Designing a nanobody against a DUF721 protein

The target is a DUF721 domain-containing protein from Burkholderiales: MSEGLARLGWLLQESNRRLALVSPCLPGALKRFVQAGTLDEDGWTLLASNAAVAAKLRQLHPRLEQMLVEAGLQPSRVRIKVLSPRA

The starting binder was a 116-residue nanobody: EVQLVESGGGLVQAGGSLRLFCAASGFTFDDYFAAWLRQAPGKRREWVALIWSAGDTQYADSVKDRFTISRDNAKNTVSLQMNSLKPEDTAIYFCARGRNVRDILWGQGTQVTVSS

Here is the predicted structure of the unmutated complex.
């Protein structure tokens, strides 16, 4: 089996799975302003469209990590980053 | 109608640099992840680099710090800058894009050959 191709599939699947798992704790209006991002050995990145969304996510941060822990997912760390406009 | 076309491959000496391009037609990259994979002779296709729709990047360990994936949404392209090339980097390089594991489109590939 191609480990490289399987690794890409795993990264995509597991990153989006984490977004799906945390989505119930997000206000419905907020969902369109978040995206799944990097999954590495240290954690998972949840991307916010702007600083206001990131602030809301940071208020939820302990719950977001708890939901991943409760689902048995490793790693369970969540990094919150703001999408930066590129000029 | 919808396709990815890779370009920029060729022959290069070890230690050299090469830049691959992946042009999209029939769609825009804006909301897709993009990836580069490669397949060396007699080996299975392996992932090289990934750029998420938001711009975050990830790399295979074998190319980390030598390769850089980037996207240019205005030009509707994704590129792979390859530095400090080694003979082990010799392969056909494929561009891919998708939104999830069920929506992956592959290009036809471009040959990169690194001579010692």
């Amino acid at each position: 089996m191609s480990e490289g191709l399987a690794r890409l599939g795993w990264l995509l699947q597991e990153s989006n799975r984490r977004l799906a798992l945390v989505s119930p704790c997000l206000p419905g209006a907020l969902k369109r302003f978040v995206q799944a991002g990097t999954l590495d050995e240290d954690g998972w990145t949840l991307l916010a469209s702007n600083a206001a969304v990131a602030a809301k996510l940071r208020q939820l941060h302990p719950r977001l990590e708890q939901m991943l822990v409760e689902a048995g997912l490793q790693p369970s760390r969540v990094r919150i980053k703001v999408l930066s406009p590129r000029a | 109608e919808v396709q990815l076309v890779e370009s920029g491959g060729g022959l290069v000496q070890a230690g050299g640099s090469l830049r691959l391009f992946c042009a999209a037609s029939g769609f825009t990259f804006d909301d897709y992840f993009a990836a580069w994979l490669r397949q060396a002779p007699g080996k299975r296709r392996e992932w090289v680099a990934l750029i998420w729709s938001a711009g975050d990047t990830q790399y295979a360990d074998s190319v980390k710090d030598r390769f850089t994936i980037s996207r240019d949404n205005a030009k509707n392209t994704v590129s792979l800058q390859m530095n400090s090339l080694k003979p082990e980097d010799t392969a056909i390089y494929f561009c891919a894009r998708g939104r999830n594991v069920r929506d992956i489109l592959w290009g036809q590939g471009t040959q990169v050959t690194v001579s010692s």

The site combined a leucine-rich helical face (target Leu5, Leu8, Leu11, Leu12) with strands bearing target Gln35, Thr38 and Leu47 and a nearby loop. The binder's framework and all three CDR loops met the helix, while CDR2 also reached the strands. Numbering runs sequentially along each chain and follows no antibody scheme.

All structures and outcomes here were computed, and none was tested at the bench. Each mutant was compared with the parent sequence, meaning the best design up to that point. Swaps always refer to the binder.

The first mutant, F33P in CDR1 with L50A in CDR2, was disfavored by the calculation. Both original side chains had touched target Leu12, and Leu50 also met target Leu8. No reliable complex emerged, perhaps because hydrophobic cover was lost or proline distorted the loop.

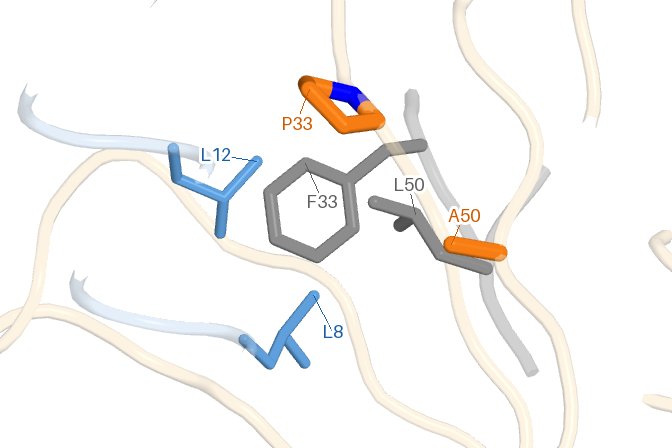
F33P and L50A near target Leu8 and Leu12, with old side chains gray, new ones orange and target residues blue. These views use one predicted model apiece and draw its polar contacts as dashes; the text follows the consensus of the predictions, so the two can differ.

With L50S and D56E, both in CDR2, the modelled interface deteriorated. Asp56 had hydrogen-bonded to target Thr38. The pose was too uncertain to read, though a small polar serine would be expected to suit the helix leucines poorly.

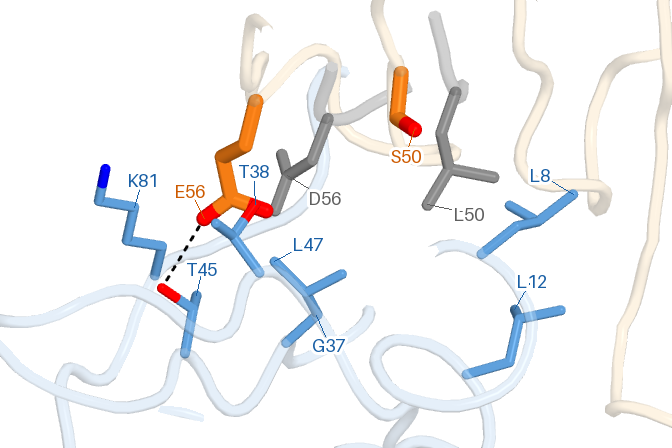
L50S and D56E with target Leu8, Leu12, Thr38 and Lys81.

D31G in CDR1 and A54D in CDR2 were together expected to enhance affinity, and both entered the parent sequence. Asp31 had lacked a steady partner, and glycine only grazed target Gln35. Asp54 kept alanine's contact with target Leu47, gave up Leu83 and formed a salt bridge with target Lys81, a plausible source of the gain.

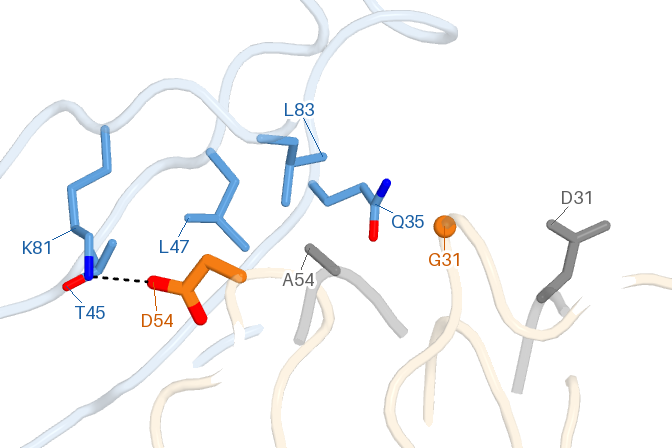
D31G and A54D with target Gln35, Leu47, Lys81 and Leu83.

Combining D54A with V101L in CDR3 was expected to reduce affinity. Alanine forfeited the salt bridge, and Leu101 touched target Gly9 where valine had met Leu12 and Gln13. A new salt bridge between binder Arg44 and target Glu3 apparently could not compensate.

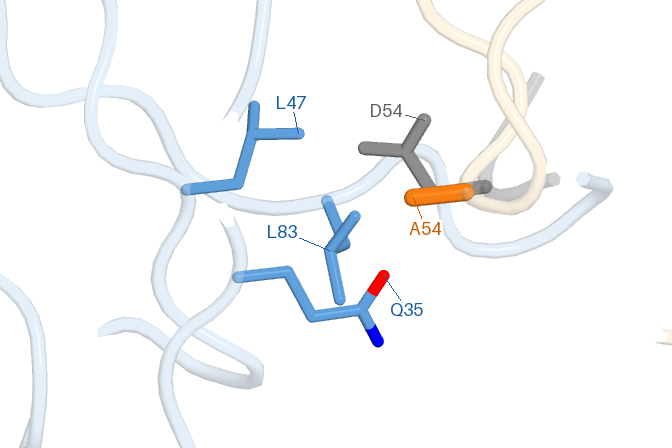
D54A near target Gln35, Leu47 and Leu83, with the earlier binder superimposed on the new pose.

The calculation favored F33W with N100G in CDR3, and both were retained. Tryptophan rested on target Leu12 as phenylalanine had, while position 100 remained marginal. The larger ring may cover the leucine better, but the contacts offered no clear explanation.

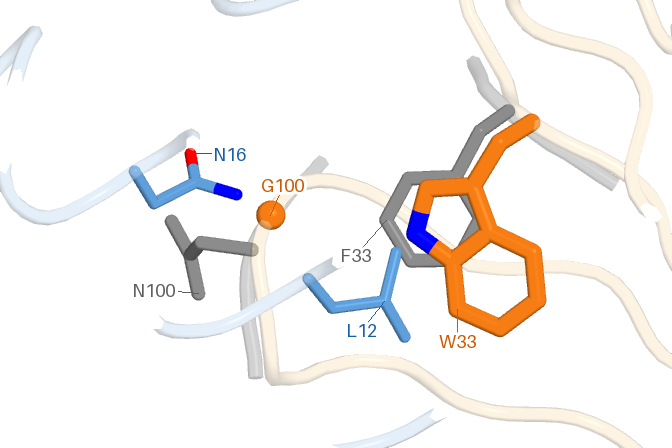
F33W and N100G beside target Leu12 and Asn16.

The CDR2 pair S53A and Q58N was disfavored by the calculation. Alanine could not keep serine's hydrogen bond to target Gln35. Asn58, a carbon shorter than glutamine, still met target Leu11 but lost Thr38 and a hydrogen bond to the Leu39 backbone.

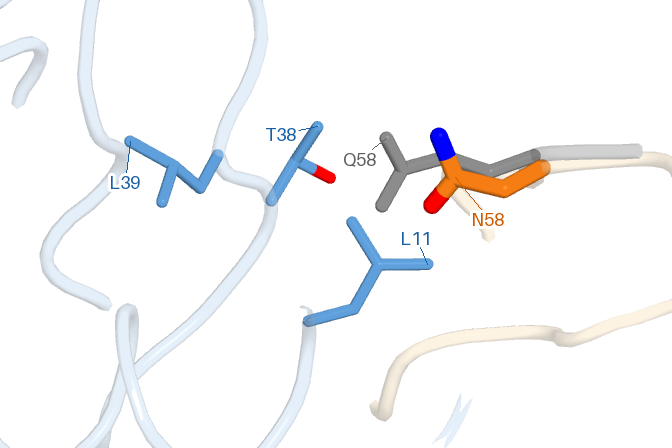
Q58N with target Leu11, Thr38 and Leu39.

G31R with D56R made the modelled interface deteriorate sharply. Asp56 had been bonded to target Thr38 and Lys81. Arg56 paired with target Asp40 but approached the positive Arg79 and Lys81, while Arg31 lay near target Arg86. Binder Asp54 also lost its salt bridge. Charge repulsion probably contributed.

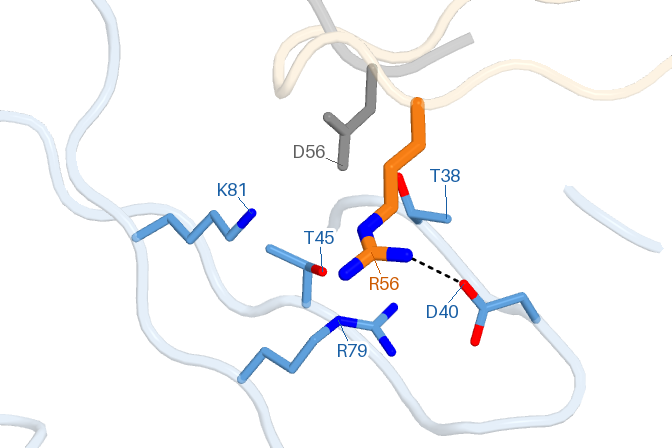
D56R among target Thr38, Asp40, Arg79 and Lys81.

Reduced affinity was predicted for D30R in CDR1 with Q58N. Arg30 reached target Pro85, where aspartate had made no lasting contact, but Asn58 again gave up target Thr38 and Leu39. Binder Trp47 and Trp52 also lost some contact with the helix.

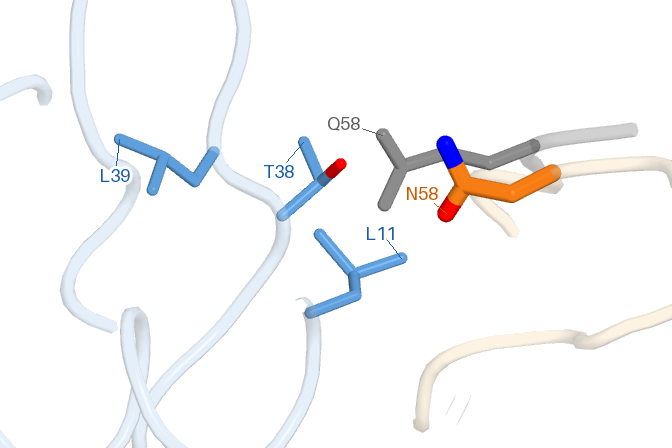
Q58N beside target Leu11, Thr38 and Leu39.

When D30R came with D56G, the modelled interface improved, and this mutant became the parent sequence. Arg30 now lay along target Leu83, Pro85 and Arg86 and hydrogen-bonded to the Ser84 backbone. Gly56 surrendered aspartate's bonds, but binder Asp54 took up hydrogen bonds to target Thr38 while losing its own salt bridge. Removing the side chain at 56 may have let Asp54 settle against the strand.

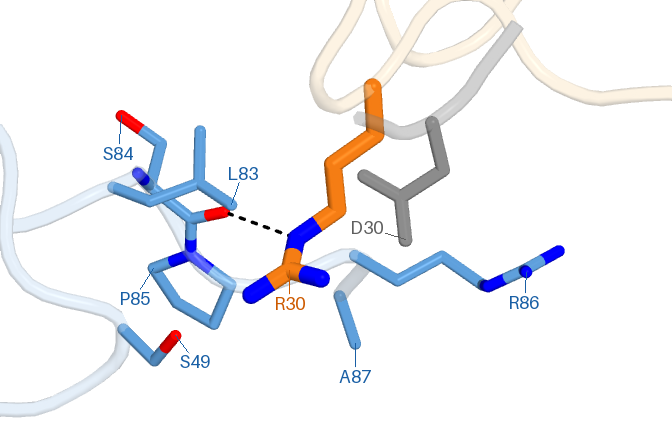
D30R along the target loop from Leu83 to Ala87.

G31A plus L50N was disfavored by the calculation. Ala31 gained a backbone hydrogen bond to target Gln35, but Asn50 kept only target Leu8 and lost Leu11. A polar amide is probably a poor partner for this greasy surface.

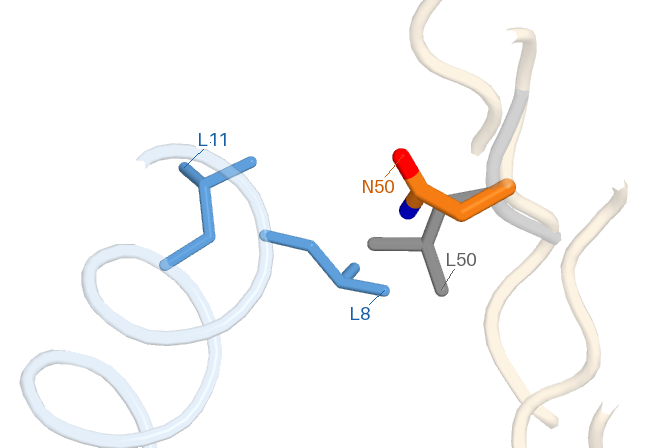
L50N facing target Leu8 and Leu11.

Q58N on its own was expected to enhance affinity and was carried forward. The hydrogen bond to target Leu39 disappeared again, but the backbones of binder Gly31 and Gly56 bonded to target Gln35 and Thr38, and binder Leu50 regained Leu12. The shorter side chain may have allowed closer seating. Having appeared in two disfavored mutants, this swap seemed to depend on its context.

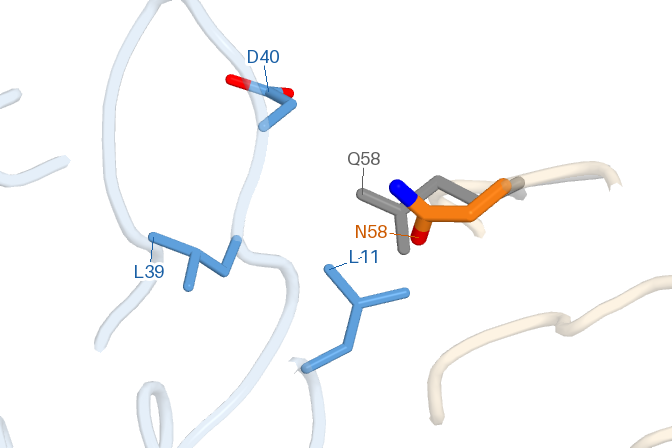
Q58N near target Leu11, Leu39 and Asp40.

The modelled interface deteriorated with G31D and the CDR2 swap W52Q. Trp52 had spanned target Leu11, Leu12 and Ser15 on the helix and Gly37 and Thr38 on the strand. Glutamine held only the strand, adding a hydrogen bond there, and Asp31 lost the bond to target Gln35. A broad ring seemed better suited to bridging the two surfaces.

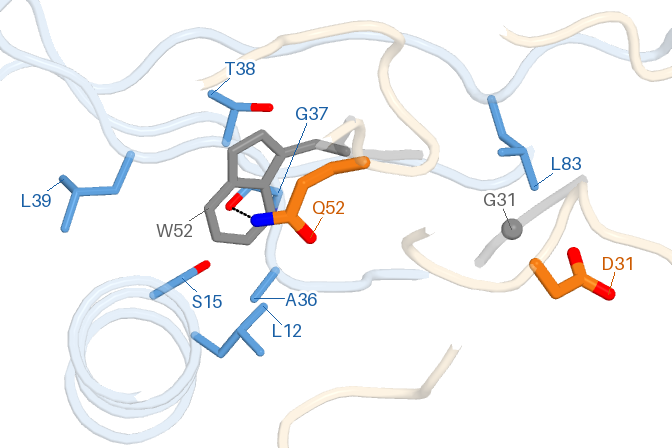
G31D and W52Q with target Leu12, Ser15, Gly37, Thr38 and Leu83.

G31T with L50M left predicted affinity essentially unchanged, so the parent sequence stayed. Thr31 preserved the backbone bond to target Gln35. Methionine, flexible and close to leucine in size, kept target Leu8 and Leu12, though not Leu11.

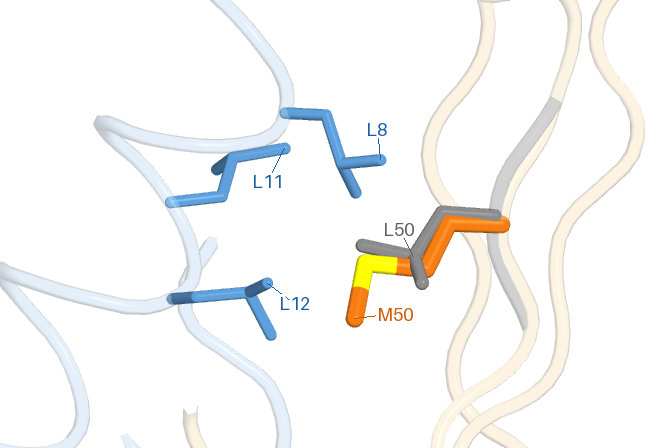
L50M against target Leu8, Leu11 and Leu12.

The single swap L50F was strongly disfavored by the calculation. Leucine had fitted against target Leu8, Leu11 and Leu12, whereas phenylalanine yielded no dependable pose. Hydrophobicity alone was insufficient, presumably because the rigid ring was too bulky.

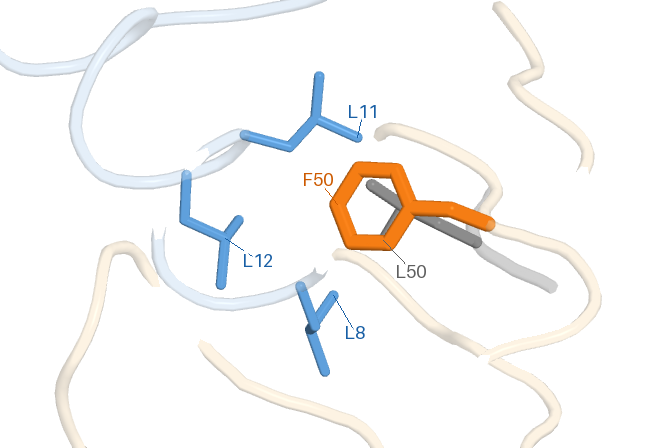
L50F with target Leu8, Leu11 and Leu12.

R30S with D54G was expected to reduce affinity greatly. Serine let go of the target loop, and glycine removed the hydrogen bonds from Asp54 to target Thr38 and Thr45. The backbone bonds from binder Gly31 and Gly56 vanished too, suggesting that the lost side chains had steadied their neighbors.

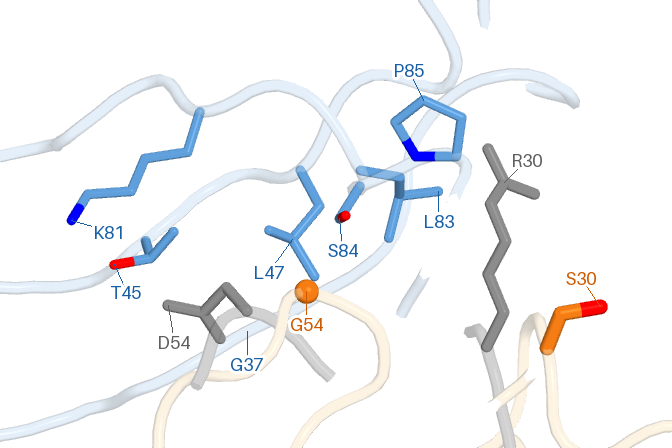
R30S and D54G with target Thr45, Leu47, Lys81, Leu83 and Ser84.

For W52N with D54G, the modelled interface deteriorated severely. The swaps removed both the ring linking helix to strand and the carboxylate that had engaged the target threonines. No trustworthy arrangement remained to show which loss mattered more.

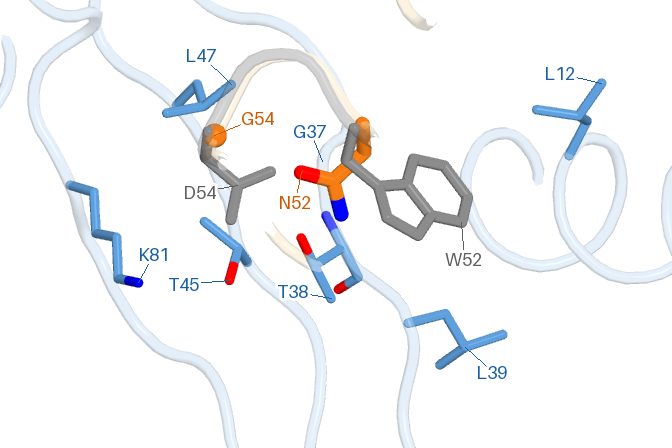
W52N and D54G, overlaid on the parent's pose, near target Leu12, Thr38, Thr45 and Leu47.

The calculation heavily disfavored R30W with D54Q. Trp30 reproduced arginine's contacts with target Leu83, Ser84 and Arg86, but Gln54 kept only target Leu47 and lost the hydrogen bonds to both threonines. This suggested that the longer, neutral side chain at 54 was the main problem, although the swaps were not tested separately.

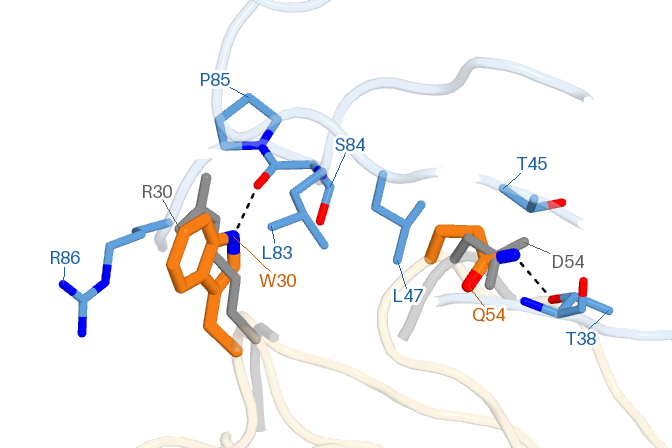
R30W and D54Q with target Thr38, Thr45, Leu47, Leu83 and Arg86.

S53A alone was favored by the calculation and was kept. In this parent sequence, Ser53 no longer hydrogen-bonded to target Gln35, and both serine and alanine merely brushed target Gln35, Leu47 and Leu83. Shedding an unpaired hydroxyl near leucines may have helped, but the contacts did not reveal the cause.

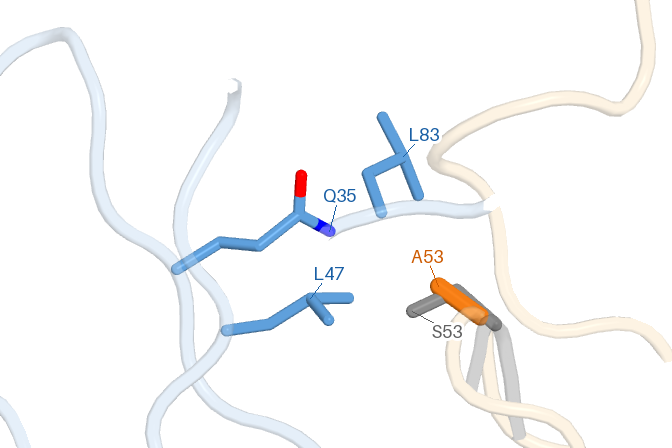
S53A near target Gln35, Leu47 and Leu83.

That mutant was the best overall, with a confidently modelled interface and a far better predicted outcome than the start. It carried D30R, D31G, F33W, S53A, A54D, D56G, Q58N and N100G: EVQLVESGGGLVQAGGSLRLFCAASGFTFRGYWAAWLRQAPGKRREWVALIWADGGTNYADSVKDRFTISRDNAKNTVSLQMNSLKPEDTAIYFCARGRGVRDILWGQGTQVTVSS

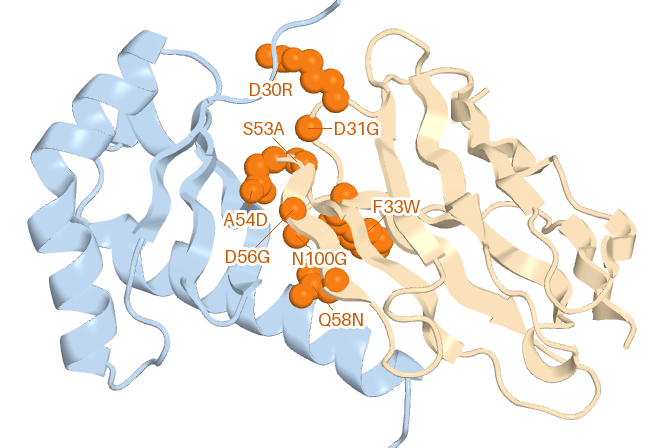
The whole final complex, with the target pale blue, the binder pale orange and side chains that differ from the start as orange spheres.

Against this target, the predictions favor hydrophobic cover for the helix leucines, supplied by binder Trp33, Leu37, Trp47, Leu50 and Val101, with Trp52 bridging to the strand. Position 50 suited leucine and tolerated methionine, while mutants with small, polar or aromatic residues there fared worse.

On the strands, the predictions favor a short acidic side chain at binder position 54, which in the final model bonded to target Thr38, Thr45 and Lys81. They also favor a long side chain at 30 to lie along the target loop, and glycines at 31 and 56, whose backbones bonded to target Gln35 and Thr38. Ala53 and Asn58 helped in later parent sequences, though together they were disfavored earlier. The models argue against shrinking Trp52, replacing Asp54, or introducing arginines at 31 and 56 together beside the target's basic residues.